# Mutating a nanobody against a GIY-YIG domain-containing protein

The starting design is a nanobody (VHH) that rests its CDR2 and CDR3 loops on a GIY-YIG domain-containing protein from Cyanobacteriota. All structures and binding outcomes here come from computation, not measurement.

Target sequence: MTEDIQSLASLEFIPYIDSEGKLPDFVQGKIGVYAIFDSEKVLQFVGYSRDIYLSLKQHLVRQTQYCYWLKVQTIDKPSRTILESIRSSWIAENGSQPQGNGVDAAKWNDPIDTKTVMTAEETANYEGIFADEIAKDKLLKNVARRVENEIFALLKARGVTEEIRFNPKLKTSGLLDLK

Starting nanobody: EVQLVESGGGLVQAGDSLRLSCTASGRTSSSDTMAWFRQAPGKEREFVSVIFWDIGDTDYADSVRGRFSISADSAKNTVYLQMNSLKPEDTAVYYCAVGKSYARSSVRYGQVYDHWGQGTQVTVSS

Modelled complex:
């Protein structure tokens, strides 16, 4: 039996963060396609995942300002072909490629690279370290911690109560990604 | 303790195929992630391919997409890398790695992997 593609228009908007500060419970452990809309209900990103809940949590920390509304279609068994068909259909229905599926794709799909947002002081300190990989790793870890704290402040302002834990193994490279 | 043993490397000509195997022993879990990395002389180790053990989902570096295929045999705790249409640029030591279930975006970074094999040499002559 072929999976039916539900149109974006037929799906209901679901709050990204509920009144208790949580991601939607019904996506826990679900495989499917999700569409992310900003506060003005403009489509920002369409993705698919074998675990929608974990993916939505990751997008929230990367693109907090755009994660306001969701539309979701789950599937029962994993199929990359079906997931890609739904994603492509939703992008086509939108009439234009969302910025997150185009020019901003790295901001949605990749770990946060905190080297790109180093302060002038942090940059100068980093460039002043020669042949000392431990000192460079420590500096990058400190940059990552600063950015992590800024993200936590944004999430708190949004009322998010979800547990958010970045993988410490990536921080020595200046990267933030969830465990 | 998890131990990984790679095999199947060798000397081949451009255009040939080769199949690498990685057998895990010790404790592994259906949620573990298995990956192949490679390192050419004088270059940094780079991501090649990953398989998510629980559902068989896969991913590949752009340089090998369409030519390489990763698969698993859970009964044998073995992961395979089928390498087709080999090029001299594919010459490297190929490493198998295993780690915990991480975000899909993290699995391309070698520092998240807990255990590594000793590597198997692949040499592609022109």
């Amino acid at each position: 039996m072929t999976e039916d593609i539900q149109s974006l228009a037929s799906l209901e908007f679901i709050p990204y963060i509920d009144s208790e500060g949580k991601l939607p419970d019904f996506v826990q452990g679900k495989i499917g396609v999700y569409a992310i809309f900003d506060s003005e209900k403009v489509l920002q990103f369409v993705g698919y995942s074998r675990d929608i809940y974990l993916s939505l949590k990751q997008h929230l920390v990367r693109q907090t300002q755009y994660c306001y509304w969701l539309k979701v279609q789950t599937i029962d068994k994993p199929s990359r072909t079906i997931l890609e068909s739904i994603r492509s259909s939703w992008i086509a229905e939108n009439g234009s490629q969302p910025q997150g599926n185009g020019v901003d794709a790295a901001k949605w799909n990749d770990p946060i690279d905190t080297k790109t947002v180093m302060t002038a002081e942090e940059t100068a300190n980093y460039e002043g370290i020669f042949a000392d990989e431990i000192a460079k790793d420590k500096l990058l870890k400190n940059v990552a911690r600063r950015v992590e704290n800024e993200i936590f402040a944004l999430l708190k302002a949004r009322g998010v109560t979800e547990e958010i834990r970045f993988n410490p193994k990536l921080k020595t490279s200046g990267l933030l990604d969830l465990k | 303790e998890v131990q990984l043993v790679e095999s199947g490397g060798g000397l081949v000509q451009a255009g040939d195929s080769l199949r690498l195997s990685c057998t895990a022993s010790g404790r592994t879990s259906s949620s573990d992630t298995m990956a192949w990395f490679r390192q050419a002389p004088g270059k940094e180790r780079e991501f090649v391919s990953v398989i998510f053990w629980d559902i068989g989902d896969t991913d590949y570096a752009d340089s090998v997409r369409g030519r390489f295929s990763i698969s698993a045999d859970s009964a044998k705790n073995t992961v395979y890398l089928q390498m087709n249409s080999l090029k001299p640029e594919d010459t490297a030591v190929y490493y198998c790695a295993v780690g915990k279930s991480y975000a899909r975006s993290s699995v391309r970074y070698g520092q998240v992997y807990d255990h590594w094999g000793q590597g198997t040499q692949v040499t592609v002559s022109s």

Numbering runs sequentially along each chain, with no antibody scheme, and residues are the binder's unless marked as the target's.

In CDR2, F52 and I55 lie against target R50, and D54 forms a salt bridge with it. In CDR3, S105 and S106 hydrogen-bond to target D177, while Y109, Q111 and V112 gather around target L170. Y102 and D114 engage target K169, and R104 sits near the like charge of target R80.

## Trial 1: D54→N

Q: Is the D54→N variant a weaker or stronger partner for the target?

A: Much weaker, the prediction says. Asparagine keeps aspartate's shape but lacks the charge for the salt bridge to target R50. The variant has no reliable pose, suggesting that this charge matters to the starting design, which remains the running best.

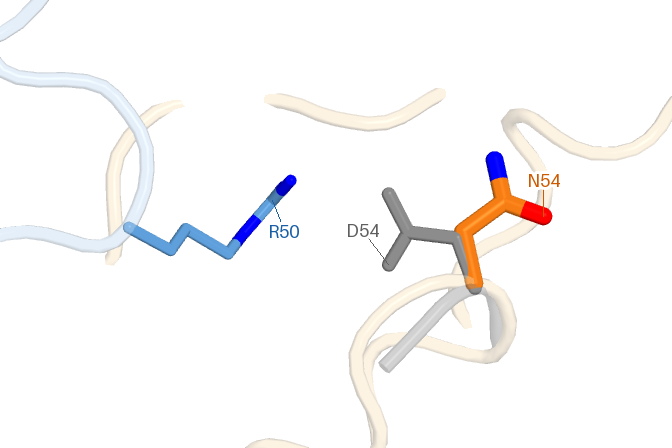
D54→N overlaid on the earlier pose beside target R50, with the old side chain gray, the new one orange and the target blue. Dashes in these pictures mark polar contacts in a single prediction; the discussion ignores those that don't recur across predictions.

## Trial 2: I55→D/Q111→E

Q: If we introduce I55→D/Q111→E, should we expect the binder to improve?

A: Yes, improvement is expected. D55 lies against target R50 as isoleucine does, and adds a salt bridge. E111 keeps the hydrogen bond to target S173 but loses the packing against target L170. The new charge pair is a plausible cause, though neither mutation is tested alone. Both enter the running best.

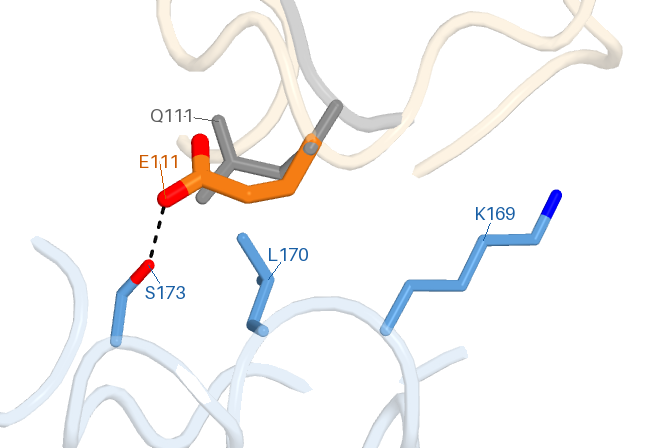
Q111→E with target K169, L170 and S173.

## Trial 3: W53→R/K100→E

Q: Say we engineer W53→R/K100→E into the binder. Gain, loss, or no real change in binding?

A: A predicted gain. Neither position 53 in CDR2 nor 100 in CDR3 touches the target steadily, before or after. Elsewhere, D57 now meets target R50 and Y102 meets target K179, so the benefit may be indirect, through loop shape or overall charge. Both mutations carry forward, with their shares unknown.

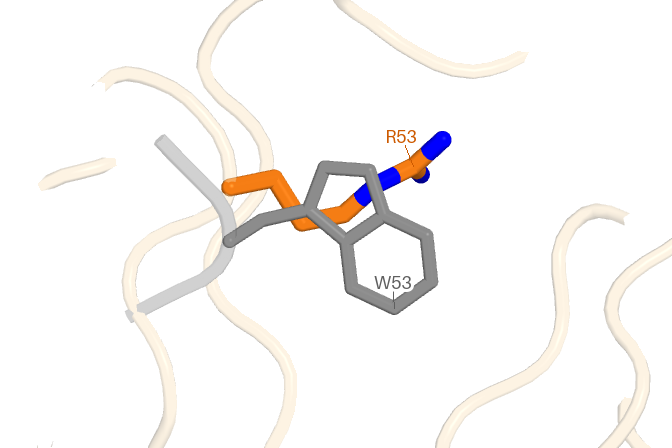
W53→R, with no target residue near enough to draw.

## Trial 4: G99→D

Q: Does G99→D make a weaker or stronger partner?

A: Far weaker, as modelled. G99 in CDR3 has no lasting target contact, so contacts do not explain why the variant finds no settled pose. The loop may need glycine's small size or backbone freedom. G99 stays.

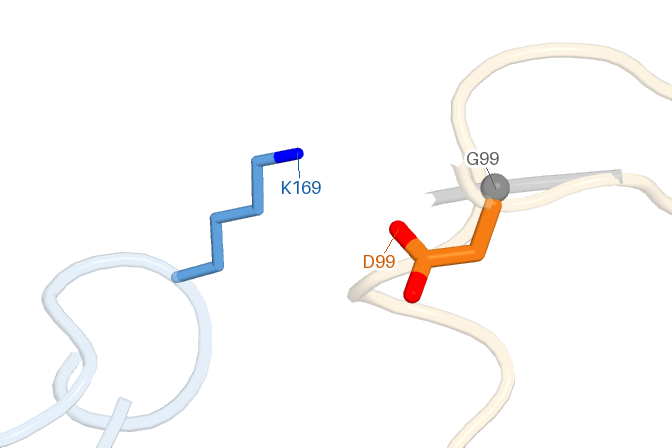
G99→D overlaid on the earlier pose, with target K169.

## Trial 5: Y109→W/D114→S

Q: Should we expect Y109→W/D114→S to improve the binder?

A: No, expect a steep decline. Y109 covers a nonpolar patch of target P111, L170 and L175, and D114 pairs with target K169. The variant cannot be placed with confidence. Tryptophan may be too bulky, serine gives up the salt bridge, and either could be responsible. Both are dropped.

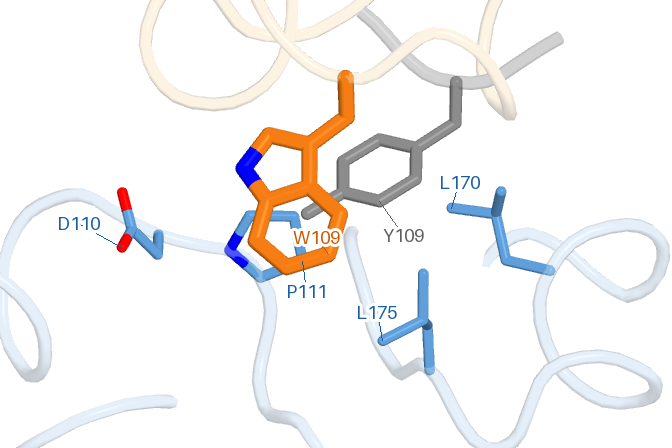
Y109→W with target D110, P111, L170 and L175.

## Trial 6: S105→T

Q: Say we make S105→T. Gain, loss, or no real change?

A: A large predicted loss. S105 hydrogen-bonds to target R62 and D177 while tucked against target P111. Threonine keeps the hydroxyl, yet no dependable pose emerges, which suggests that this polar site has no room for an added methyl. S105 stays.

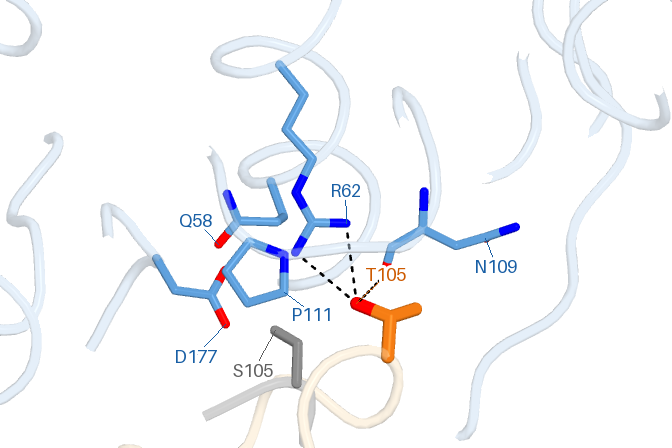
S105→T with target Q58, R62, N109, P111 and D177.

## Trial 7: A103→H

Q: Is the A103→H variant a weaker or stronger partner?

A: Weaker, by prediction. A103 in CDR3 only grazes target Q58, D177 and L178. Histidine hydrogen-bonds to target Q58 and the backbone of target K179, and rests against target L178 and K179. These added contacts do not explain the decline, though burying a polar ring may cost more than they return. A103 stays.

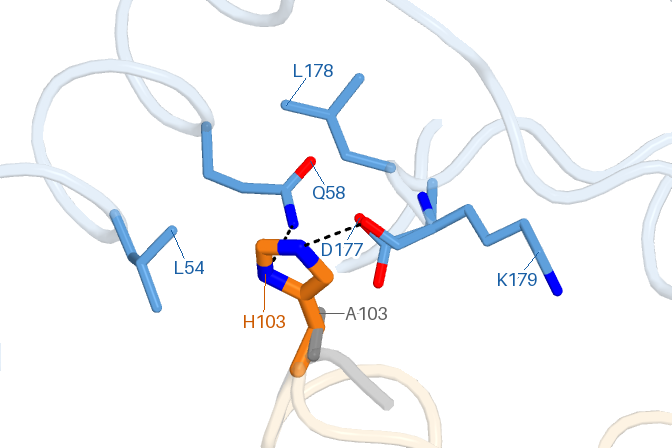
A103→H with target L54, Q58, D177, L178 and K179.

## Trial 8: V112→K

Q: If we introduce V112→K, should we expect improvement?

A: No, expect a sharp decline. V112 in CDR3 makes a hydrophobic contact with target L170, and with lysine the pose becomes uncertain. A long, positive side chain probably suits neither that leucine nor the neighbouring target K169. The mutation is dropped.

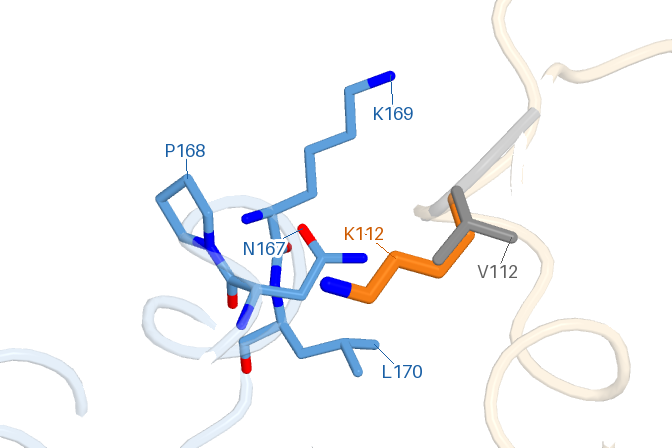
V112→K overlaid on the earlier pose, with target N167, P168, K169 and L170.

## Trial 9: V112→F

Q: Say we engineer in V112→F. Gain, loss, or no real change?

A: A heavy computed loss. Phenylalanine is hydrophobic like valine, but yields no convincing pose. The contact with target L170 therefore seems to depend on size and shape as well as nonpolar character. The running best keeps V112.

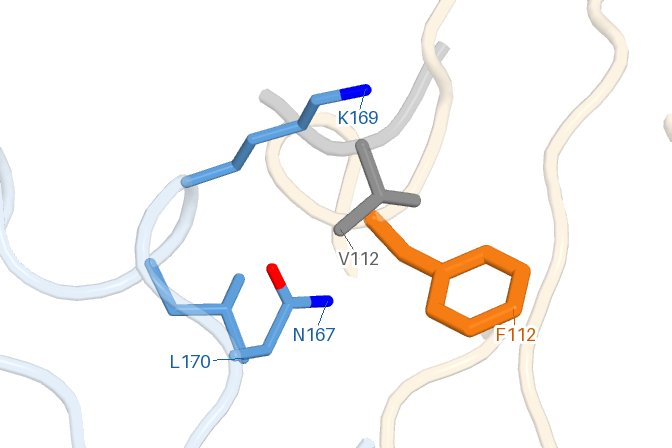
V112→F with target N167, K169 and L170.

## Trial 10: D55→Y/S106→Y

Q: Is the D55→Y/S106→Y variant a weaker or stronger partner?

A: Much weaker, as computed. D55 forms a salt bridge with target R50, and S106 holds target D177 through backbone and side-chain hydrogen bonds. With tyrosine at both positions, no clear binding arrangement appears. Lost charge, crowding or both could account for it, and neither mutation is kept.

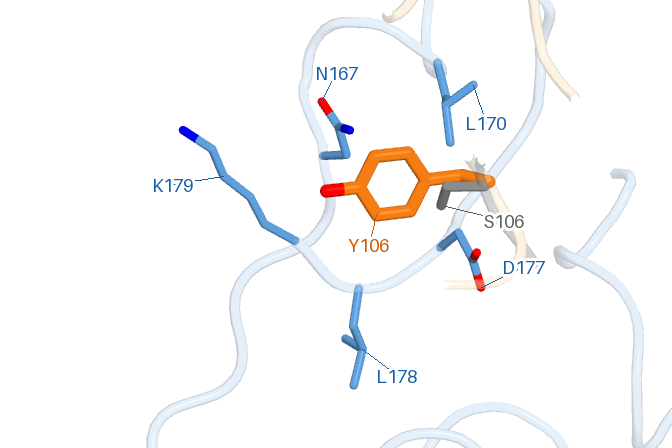
S106→Y overlaid on the earlier pose, with target N167, L170, D177, L178 and K179.

## Trial 11: S105→G

Q: Should we expect the binder to improve with S105→G?

A: No, expect a large decline. Glycine has no hydroxyl to offer target R62 and D177, and the variant's placement is unreliable. Taken with the threonine result, this suggests that the site needs both a hydroxyl and a small side chain. S105 stays.

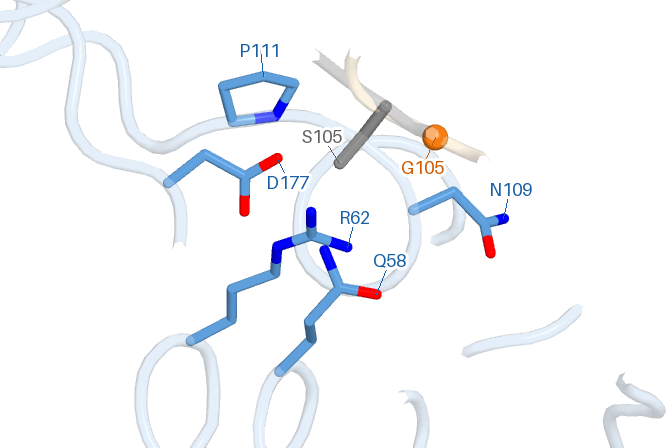
S105→G with target Q58, R62, N109, P111 and D177.

## Trial 12: Y102→G/S106→T

Q: Say we make Y102→G/S106→T. Gain, loss, or no real change?

A: A large modelled loss. Y102 lies against target N167 and K179 and hydrogen-bonds to target K169, while S106 bonds to target D177. The variant has no trustworthy pose. Glycine may loosen the loop, or threonine's methyl may crowd the aspartate, and this trial cannot separate the two. Both are dropped.

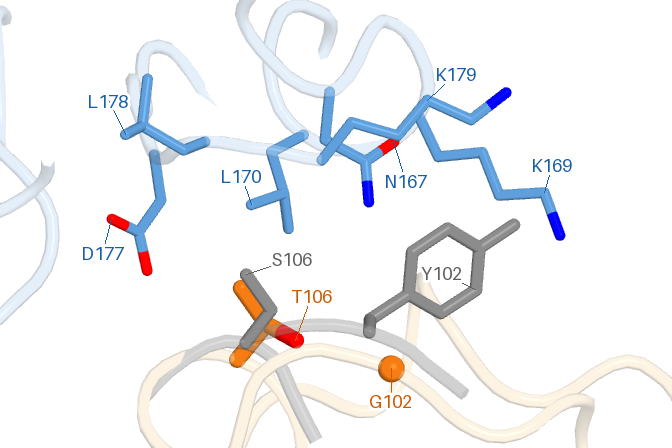
Y102→G/S106→T with target N167, K169, L170, D177, L178 and K179.

## Trial 13: V112→Q

Q: Does V112→Q make a weaker or stronger partner?

A: Far weaker, by prediction. Glutamine is uncharged, but longer and more polar than valine, and it too leaves the pose unresolved. A compact, nonpolar side chain appears to suit target L170, and V112 remains.

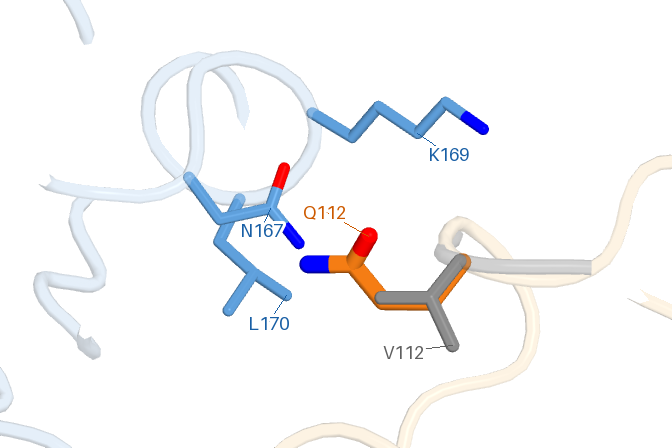
V112→Q overlaid on the earlier pose, with target N167, K169 and L170.

## Trial 14: V112→A/D114→V

Q: If we introduce V112→A/D114→V, should we expect improvement?

A: No, expect a severe decline. Alanine offers target L170 less surface than V112 does, and valine cannot replace the salt bridge from D114 to target K169. Either change could explain the lack of a credible pose. Neither carries forward.

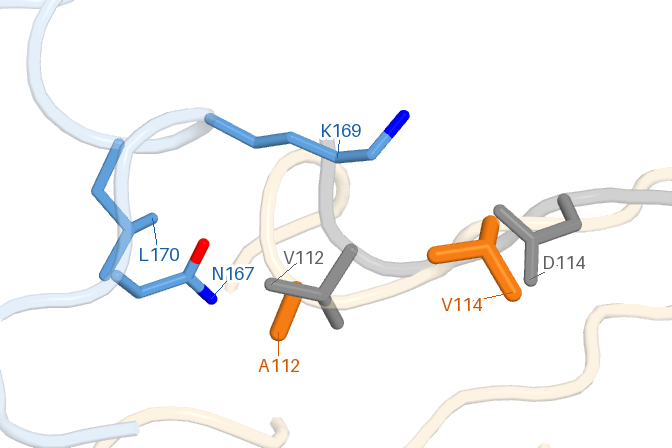
V112→A/D114→V with target N167, K169 and L170.

## Trial 15: Y109→S/E111→Y

Q: Say we engineer in Y109→S/E111→Y. Gain, loss, or no real change?

A: A major predicted loss. Serine removes the ring covering target P111, L170 and L175, while tyrosine replaces the glutamate bonded to target S173. No firm pose results, so a ring at 111 apparently cannot stand in for one at 109, though either mutation may do the damage. Both are dropped.

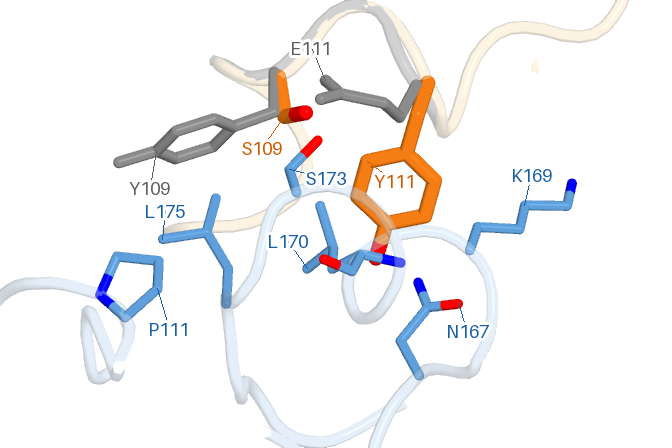
Y109→S/E111→Y overlaid on the earlier pose, with target P111, N167, K169, L170, S173 and L175.

## Trial 16: S105→H

Q: Is the S105→H variant a weaker or stronger partner?

A: Much weaker, as modelled. Histidine can form hydrogen bonds, but its ring probably does not fit where serine meets target R62, P111 and D177. The pose is again in doubt, and S105 stays.

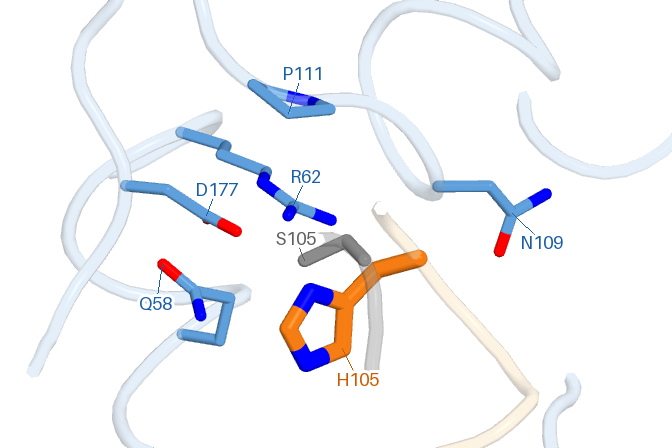
S105→H with target Q58, R62, N109, P111 and D177.

## Trial 17: D57→Q/S106→R

Q: Should we expect D57→Q/S106→R to improve the binder?

A: No, expect a steep decline. D57 in CDR2 has a salt bridge to target R50 that glutamine cannot make. Arginine could in principle pair with target D177, but may be too long to replace the close hydrogen bonds of S106. The variant has no reliable placement, the cause could lie at either position, and neither mutation is kept.

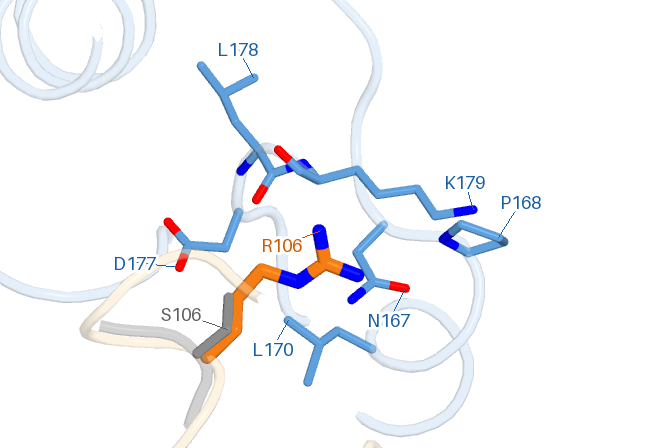
S106→R overlaid on the earlier pose, with target N167, P168, L170, D177, L178 and K179.

## Trial 18: Y102→I

Q: Say we make Y102→I. Gain, loss, or no real change?

A: A predicted gain. The tyrosine's contacts with target N167, K169 and K179 disappear, and isoleucine makes no steady ones of its own. However, E100 gains a backbone hydrogen bond to target K179, so isoleucine may let CDR3 settle more favorably. The tyrosine seems dispensable, which points to glycine's flexibility or S106→T as the trouble in trial 12. I102 joins the running best.

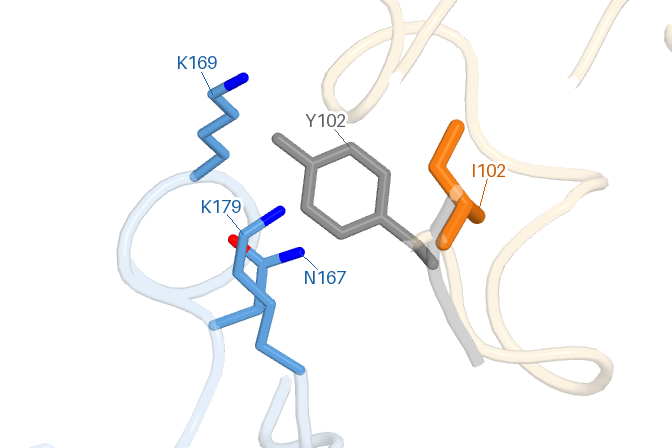
Y102→I with target N167, K169 and K179.

## The design with W53→R/I55→D/K100→E/Y102→I/Q111→E

This combination is the best overall. It is predicted to bind far better than the start, and its interface is modelled with confidence.

Final nanobody: EVQLVESGGGLVQAGDSLRLSCTASGRTSSSDTMAWFRQAPGKEREFVSVIFRDDGDTDYADSVRGRFSISADSAKNTVYLQMNSLKPEDTAVYYCAVGESIARSSVRYGEVYDHWGQGTQVTVSS

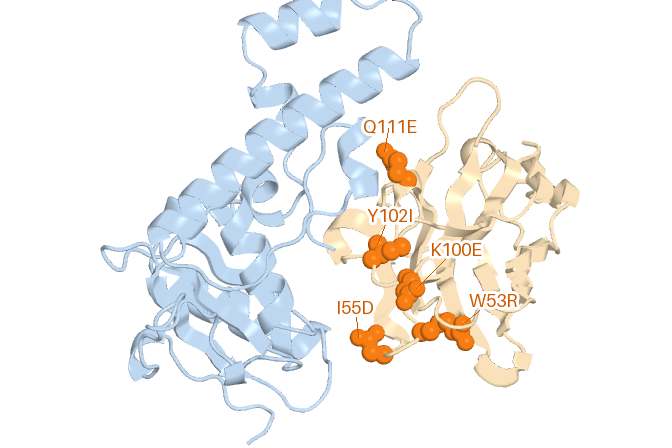
The whole final complex, with the target pale blue, the binder pale orange and the side chains that differ from the start as orange spheres.

## What this target wants from a binder

The predictions favor acidic side chains in CDR2. D55 and D57 both form salt bridges with target R50, and D57 also pairs with target R80. D54 has no steady contact in the final model, but neutralizing it in the starting design is very costly.

In CDR3, they favor serines at 105 and 106 facing target D177, with S105 also bonding to target Q58 and R62. The nonpolar patch around target L170 takes the ring of Y109 and the compact V112. At its edge, E111 hydrogen-bonds to target S173 and D114 pairs with target K169. The evidence is firmest for S105 and V112, since the others change only in pairs. At 102, isoleucine is preferred to tyrosine despite making less contact.

The predictions argue against enlarging or removing the side chain at 105, putting bulky or polar residues at 112, placing aspartate at 99, and giving up the acids that face target R50 and K169. They also disfavor histidine at 103, where extra contacts come with weaker predicted binding.